Reshaping a nanobody against an SDR family oxidoreductase

The target was a sequence from an actinomycete NAD(P)-dependent oxidoreductase of the short-chain dehydrogenase/reductase (SDR) family, possibly just one domain of the protein. The site was a stretch of beta strand, the helices on either side of it and some adjoining loop residues.

Target sequence: MRLAGRSVLVTGATGGIGGAITHDLARRGCAVIVTGRRQTHVTRLVTELGPPARGLVADLTKPEEIRDLLASADPVDVLVANAGS

Starting nanobody: EVQLLESGGGLVQPGGSLRLSCAASGRTSSVLTMGWFRQAPGKGREFVATISWSGDNKYYGDSVKGRFTISRDNSKNTAYLQMNSLRAEDTAVYYCAANRSVDPRDLTERRAAYWGQGTQVTVSS

The two are predicted to dock like this:
């Protein structure tokens, strides 16, 4: 799949593996949307990536937060579901 | 759930001032960026102002810059819009909006996750 120019939502983005994934996607020309539970970590990652990266705070273990996240994320072409560990 | 409730609208003479409030309730930890939009009769919804959760980053629409000031008090989960030097063209329904973004520039009309019901501001002699 060609990813350049696509809007990519990355879950677990503030962890080590998630961070590497988001940086690689940004380098490839994706509009990366990073998510994480903690505002400070999301803010730091967005600052590192620079525009057009976006950051949304959500606890994805809670279904209502998933719904609210998707309302703020628009548009999303691709989802990268990353489980941190 | 998140509820946003606007207050402080009303009738005011040109050159006057009003202060709008937007109180968030419910899951207020879900409210990060807050802002204001407005809609005049027969027009689309226009961006007015946004503010980051910390209050450090604020952005204004060109038509209100220098006259309106956005602020927030996180202890009350409330955002404020101080509107000074009001003009007839400021007449509109003012809507509070919010989303889950860390960047107030990301709170656009289509990316708002939460909306208030609106409060009427009328500027007339």
């Amino acid at each position: 799949m060609r990813l350049a120019g696509r809007s990519v939502l990355v879950t677990g983005a503030t962890g080590g593996i998630g961070g590497a994934i988001t940086h690689d996607l940004a380098r490839r020309g994706c509009a990366v949307i990073v998510t994480g539970r903690r505002q400070t970590h999301v803010t730091r990652l967005v600052t590192e990536l620079g525009p057009p990266a976006r950051g949304l705070v959500a606890d994805l273990t809670k279904p209502e937060e998933i719904r609210d996240l998707l309302a703020s994320a628009d548009p999303v072409d691709v989802l990268v579901a990353n489980a941190g560990s | 759930e998140v509820q946003l409730l606007e207050s402080g609208g009303g009738l005011v003479q040109p050159g006057g001032s009003l202060r709008l409030s937007c109180a968030a309730s419910g899951r207020t930890s879900s409210v990060l960026t807050m802002g204001w939009f407005r809609q005049a009769p027969g027009k689309g919804r226009e961006f007015v102002a946004t503010i980051s959760w910390s209050g450090d980053n604020k952005y204004y629409g060109d038509s209100v810059k220098g006259r309106f000031t956005i602020s927030r008090d996180n202890s009350k989960n409330t955002a404020y819009l101080q509107m000074n030097s009001l003009r007839a063209e400021d007449t509109a329904v003012y809507y509070c909006a919010a989303n889950r973004s860390v960047d107030p520039r990301d709170l656009t009309e289509r990316r708002a996750a939460y909306w208030g019901q609106g409060t009427q501001v009328t500027v007339s002699s």

All structures and binding outcomes here were predicted by computer, and none was measured. Residues are numbered sequentially along each chain, not by an antibody scheme.

The target's strand ran from R54 to A58, with Q39, V42, T43 and V46 on one flanking helix, and E64, E65, D68 and S72 on the other, followed by D74 in a loop. The nanobody laid CDR3 along the strand, with CDR1 and CDR2 touching nearby. Each mutant was built on and compared with the reference, the best design up to that point, initially the starting nanobody. Below, residues belong to the nanobody unless marked as the target's.

The first mutant was R27L/R100M/D106Y. R27 in CDR1 had formed a salt bridge with target D68, and in CDR3, R100 had paired with target E65 and D106 with target R54. The mutant ranked worse. M100 kept the backbone pairing with target V57 and added packing on target L69, while L27 and Y106 still touched target E64 and R54, respectively. The salt bridges were gone, however, and the nonpolar contact probably could not replace them on such a charged surface.

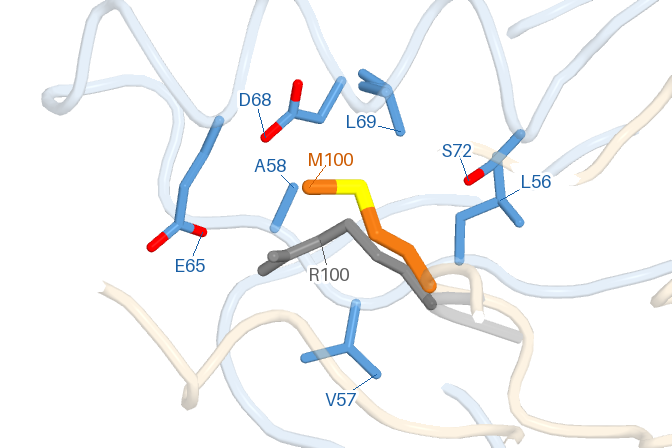
R100M near target V57, E65, D68 and L69, with the old side chain gray, the new one orange and target residues blue. The close-ups each come from a single predicted structure, whose polar contacts are dashed; some don't hold up in repeat predictions, and the text doesn't count them.

R27P/S101E changed R27, which also rested on target E64, and S101, which hydrogen-bonded to the backbone of target G55. Predicted binding was essentially unchanged, and the reference stayed. P27 made no lasting contact. E101 packed on target L56 and formed a salt bridge with target R54 as D106 lost its own, while R100 gained one with target D68. The charge pairs seem to have simply changed hands.

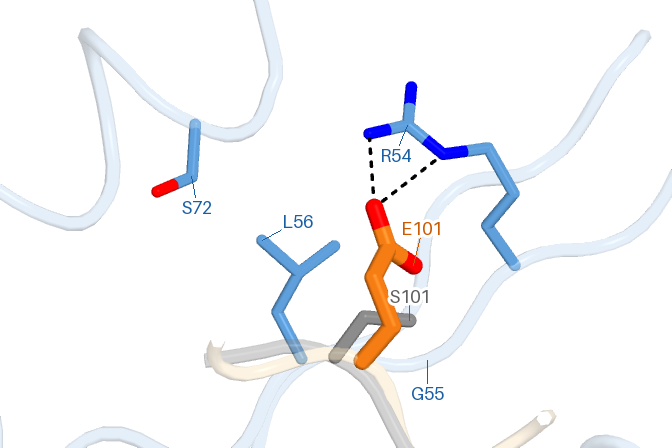
S101E with target R54, G55, L56 and S72.

In L32F/W53M/V102I, the old residues were L32 against target V57, W53 in CDR2 against target Q39, and V102 against target V42 and G55. This mutant ranked about level with the reference and was not kept. I102 reached further, to target T43 and V46, and F32 added target Q39, which M53 now only grazed. Gains and losses may have cancelled.

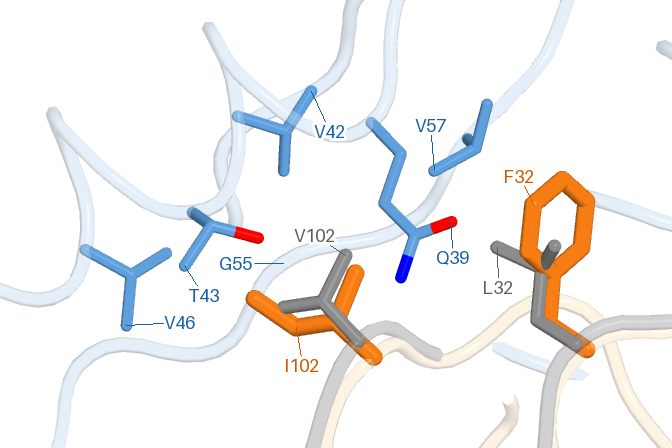
V102I and L32F with target Q39, V42, T43, V46 and V57.

Next came N99I/R111S. N99 had only brushed target S72, while R111 lay against target R54, despite their like charges, and hydrogen-bonded to the backbone of target D74. The pair was computed to be strongly unfavorable, and no reliable pose emerged. Serine was probably too short to do the arginine's job, though the branched isoleucine at 99 could also have been responsible.

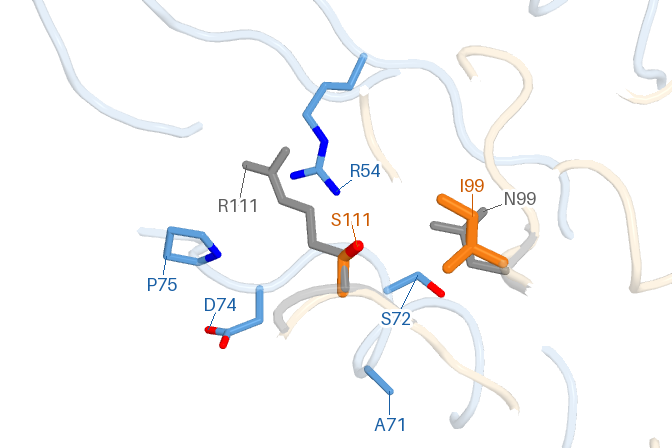
R111S and N99I with target R54, S72 and D74.

V102P/R110V/R111I replaced V102, whose backbone paired with target G55, along with R110 and R111, which held target D74 by a salt bridge and a hydrogen bond, respectively. The mutant ranked far worse and could not be placed with confidence. Proline has no backbone NH to offer a strand, and valine and isoleucine have no polar groups for the loop, so any of the three may have hurt.

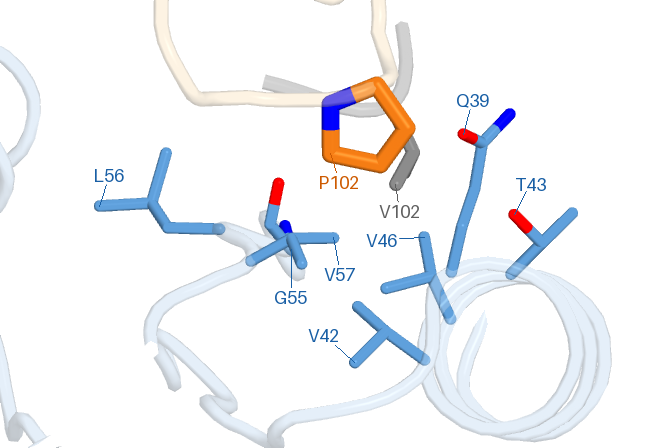
V102P overlaid on the reference pose, with target V42, G55 and V57.

R100E/D106Y altered the residues that formed salt bridges with target E65 and R54. It was predicted to bind much more weakly, with no dependable pose. A glutamate at 100 would face the target's acidic E65 and D68. Repulsion there could explain why this fared worse than the earlier mutant with methionine at 100 and the same D106Y.

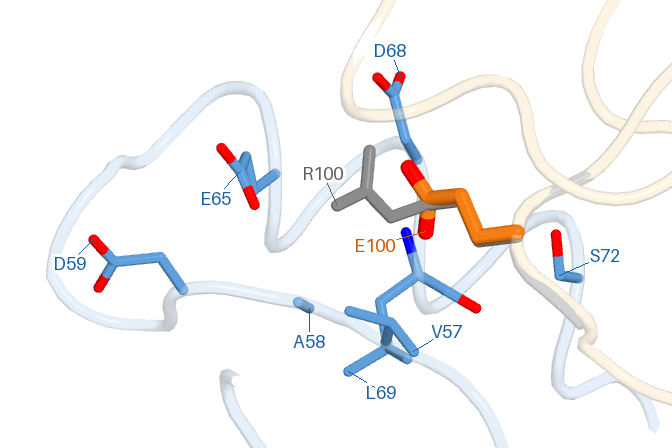
R100E overlaid on the reference pose, with target V57, E65 and D68.

S101T/R111F exchanged two residues that hydrogen-bonded to the target's backbone, at G55 and D74. The modelled interface deteriorated sharply, leaving the pose uncertain. Phenylalanine has bulk but cannot donate arginine's hydrogen bond, a plausible cause, although threonine's extra methyl group beside the strand could not be cleared of blame.

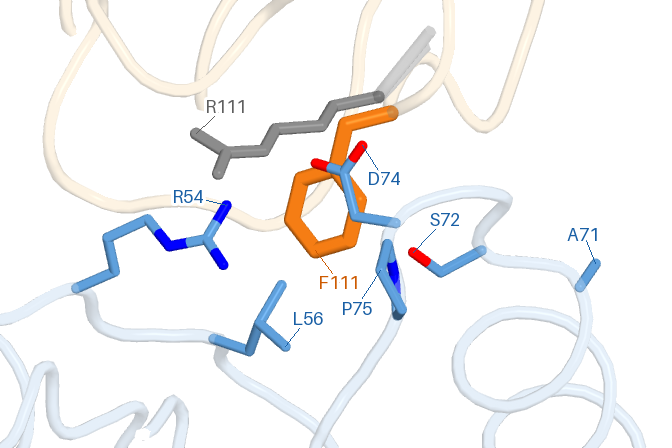
R111F with target R54, S72, D74 and P75.

S101N/V102N put asparagines where serine had bonded to target G55 and valine had packed on target V42. The ranking fell steeply, and no convincing complex formed in the model. A polar amide at 102 was probably a poor match for the nonpolar patch around the target's V42 and V46.

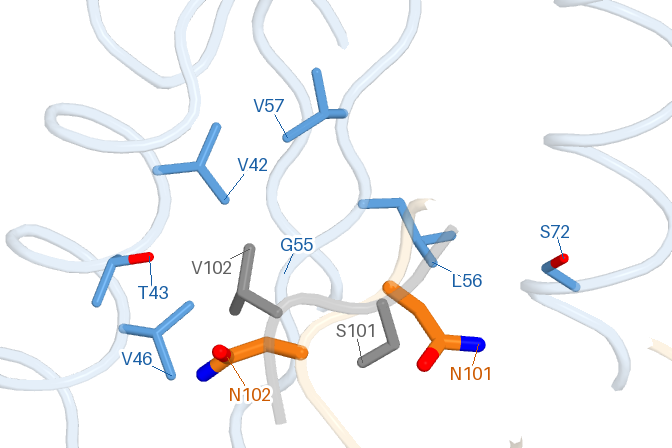
V102N and S101N with target V42, V46, G55 and L56.

N99D/S101N/A113S changed S101 on the strand and two residues at the fringe: N99, just touching target S72, and A113, just touching target D68, A71 and S72. It was computed to be highly unfavorable and had no trustworthy pose. Aspartate may have been unwelcome near an acidic helix, but S101N, shared with the previous mutant, was also a suspect.

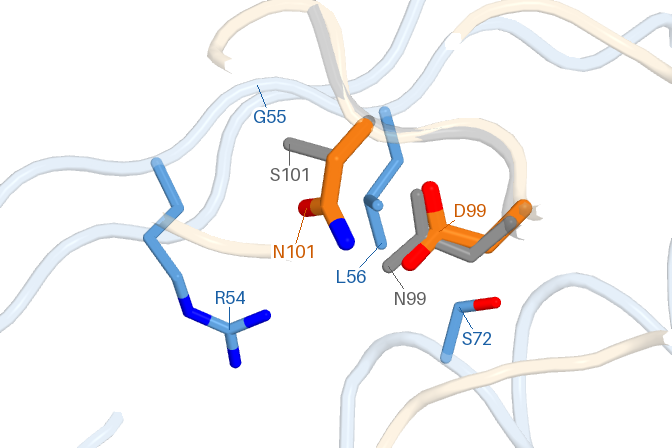
S101N and N99D with target R54, G55, L56 and S72.

V102I/Y114H involved V102, on target V42 and G55, and Y114, which packed against and hydrogen-bonded to target D68. It ranked better and became the reference. I102 again extended to target T43 and V46 while preserving the backbone pairing, and H114 kept tyrosine's contacts. N99 and R111 settled against target S72 and A113 against target D68, although R27 lost its salt bridge to that aspartate and W53 eased off target Q39. Fuller packing at 102 probably helped, but V102I had also appeared in a neutral mutant and could not be credited alone.

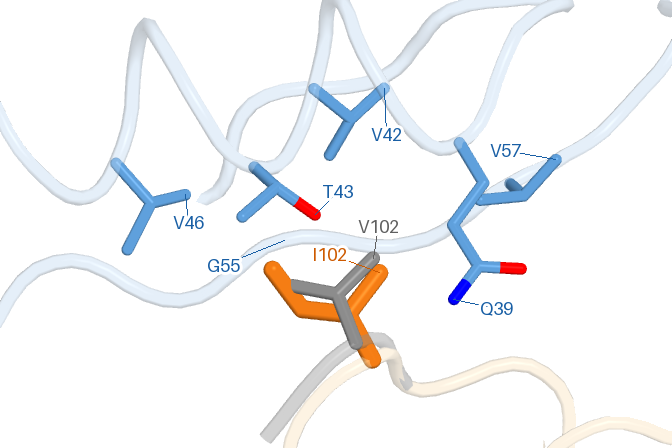
V102I with target V42, T43, V46 and G55.

On this background came S54D/N99G/D106E. The nanobody's S54 had no lasting contact, N99 packed on target S72, and D106 paired with target R54. The mutant was predicted to bind more tightly and took over as the reference. E106 kept the salt bridge, G99 made little contact and D54 had no stable partner. In CDR1, T28 and S29 gained hydrogen bonds to target E65, while R27 lost a salt bridge with target E64 and L32 left target V57. Glycine's flexibility or glutamate's reach may have let the loops settle, though the mutated residues' own contacts did not explain the gain.

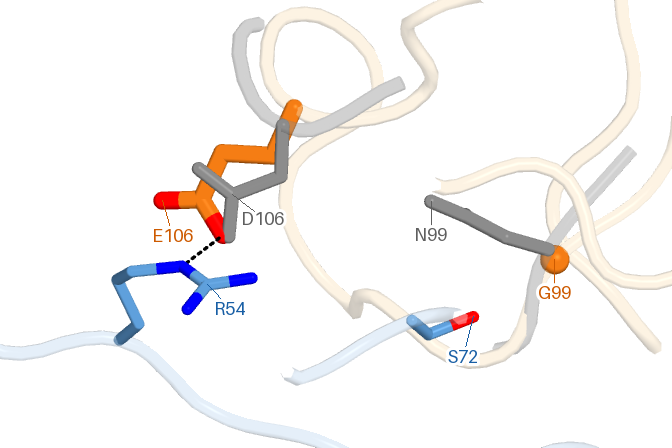
D106E and N99G with target R54 and S72.

V31A/W53M changed two residues that met target Q39 in this reference, V31 through a backbone hydrogen bond and W53 through packing. The modelled interface improved, and both mutations were carried forward. A31 made no steady contact and T28 lost its bond to target E65, but M53 packed on both target Q39 and V57. Flexible methionine may have filled space that L32 had vacated. In the earlier neutral mutant it had hardly touched the target, so its value probably depended on its neighbors.

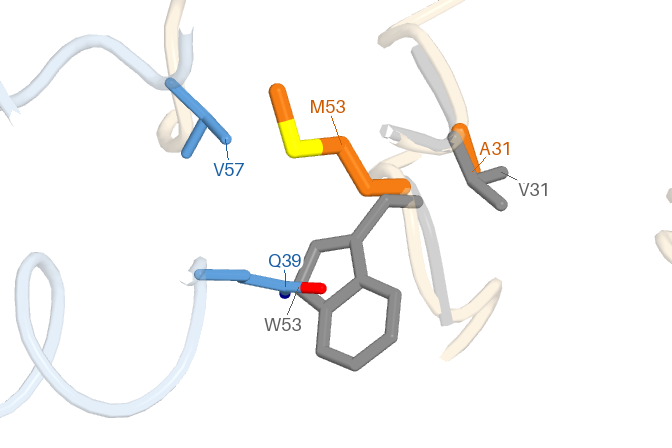
W53M and V31A with target Q39 and V57.

G99L/A112L enlarged two small residues that had only skimmed target S72 and A71, respectively. The change was computed to be very unfavorable. L112 did pack on target A71, but L99 gained nothing. R100 lost its backbone bond to target S72, R110 its salt bridge with target D74, and framework residue E1 its salt bridge with target R67. The added bulk probably nudged CDR3 out of position.

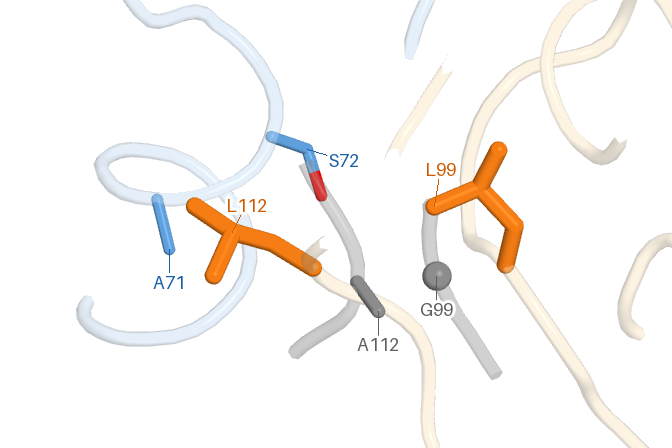
A112L and G99L with target A71 and S72.

S101Y/E106R replaced S101, by now only lightly touching the strand and target S72, and E106, the partner of target R54. The mutant ranked worse. Y101 packed on target R54, L56 and A73 and hydrogen-bonded to target D74, with which R106 and R111 both formed salt bridges. But R106 also sat against the like charge of target R54, and R100 and R111 loosened their hold on target S72. Those costs apparently outweighed the new contacts.

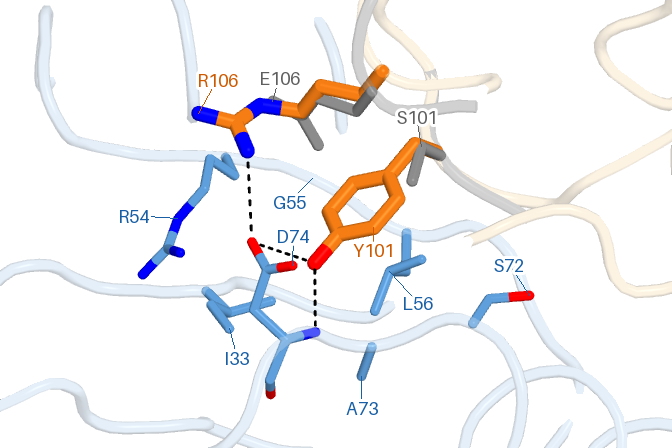
S101Y and E106R with target R54, L56, A73 and D74.

G99L/S101P altered the residues on either side of R100, both in only faint contact with the target near S72. Predicted binding was far weaker, and the pose could not be defined. Leucine may have crowded the loop, and proline may have distorted the backbone that paired with the target's strand.

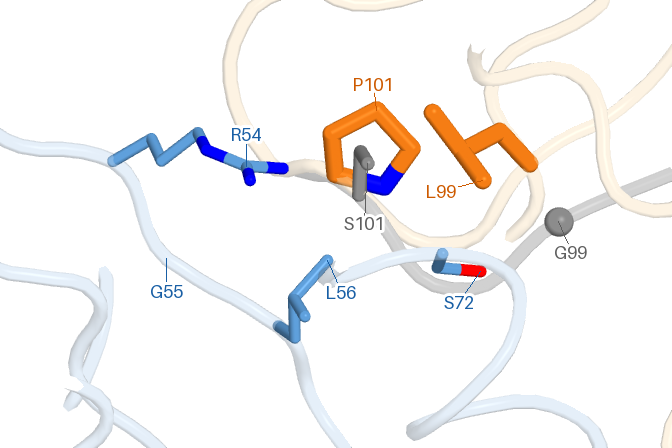
S101P and G99L with target R54, G55, L56 and S72.

In T28N/S29K/R111I, T28 had been grazing target E65, S29 hydrogen-bonding to it, and R111 bonding to target S72 and the backbone of target D74. The modelled interface deteriorated badly. N28 gained hydrogen bonds to target K62, E64 and E65, but K29 found no partner, I111 kept only packing on target S72, and R100 lost a hydrogen bond to the backbone of target V57. Losing the polar anchors at 29 and 111 was the likely cause.

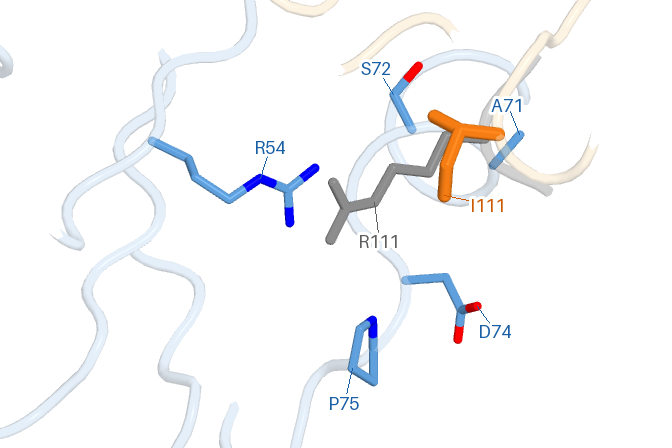
R111I with target R54, S72, D74 and P75.

The best design overall was therefore V31A/W53M/S54D/N99G/V102I/D106E/Y114H, which ranked far better than the start and had a confidently predicted interface. In its model, the nanobody's D54 also hydrogen-bonded to target Q39.

Final nanobody: EVQLLESGGGLVQPGGSLRLSCAASGRTSSALTMGWFRQAPGKGREFVATISMDGDNKYYGDSVKGRFTISRDNSKNTAYLQMNSLRAEDTAVYYCAAGRSIDPRELTERRAAHWGQGTQVTVSS

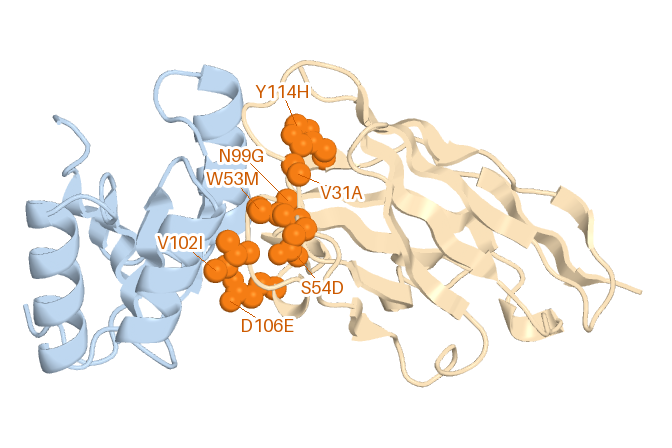
The whole final complex, with the target pale blue, the nanobody pale orange and side chains that differ from the start as orange spheres.

Since mutations always came in groups, the lessons for single positions are inferences. The predictions favored a CDR3 whose backbone paired with target V57 and G55 through positions 100 and 102. They favored arginine at 100 for target E65 and D68, a branched hydrophobe such as isoleucine at 102 for target V42, T43 and V46, and an acid at 106 for target R54. Arginines at 110 and 111 held the target's D74 loop, and every mutant that replaced R111 ranked far worse, despite its like-charged neighbor. Around this core, the best design used serine at 29 for target E65, methionine at 53 for target Q39 and V57, histidine at 114 for target D68, and glycine at 99.

The predictions argued against bulk or negative charge at 99, proline or asparagine at 101 or 102, and removing or reversing the charges at 100 and 106. Extra contacts did not appear to pay when they came at the expense of these anchors.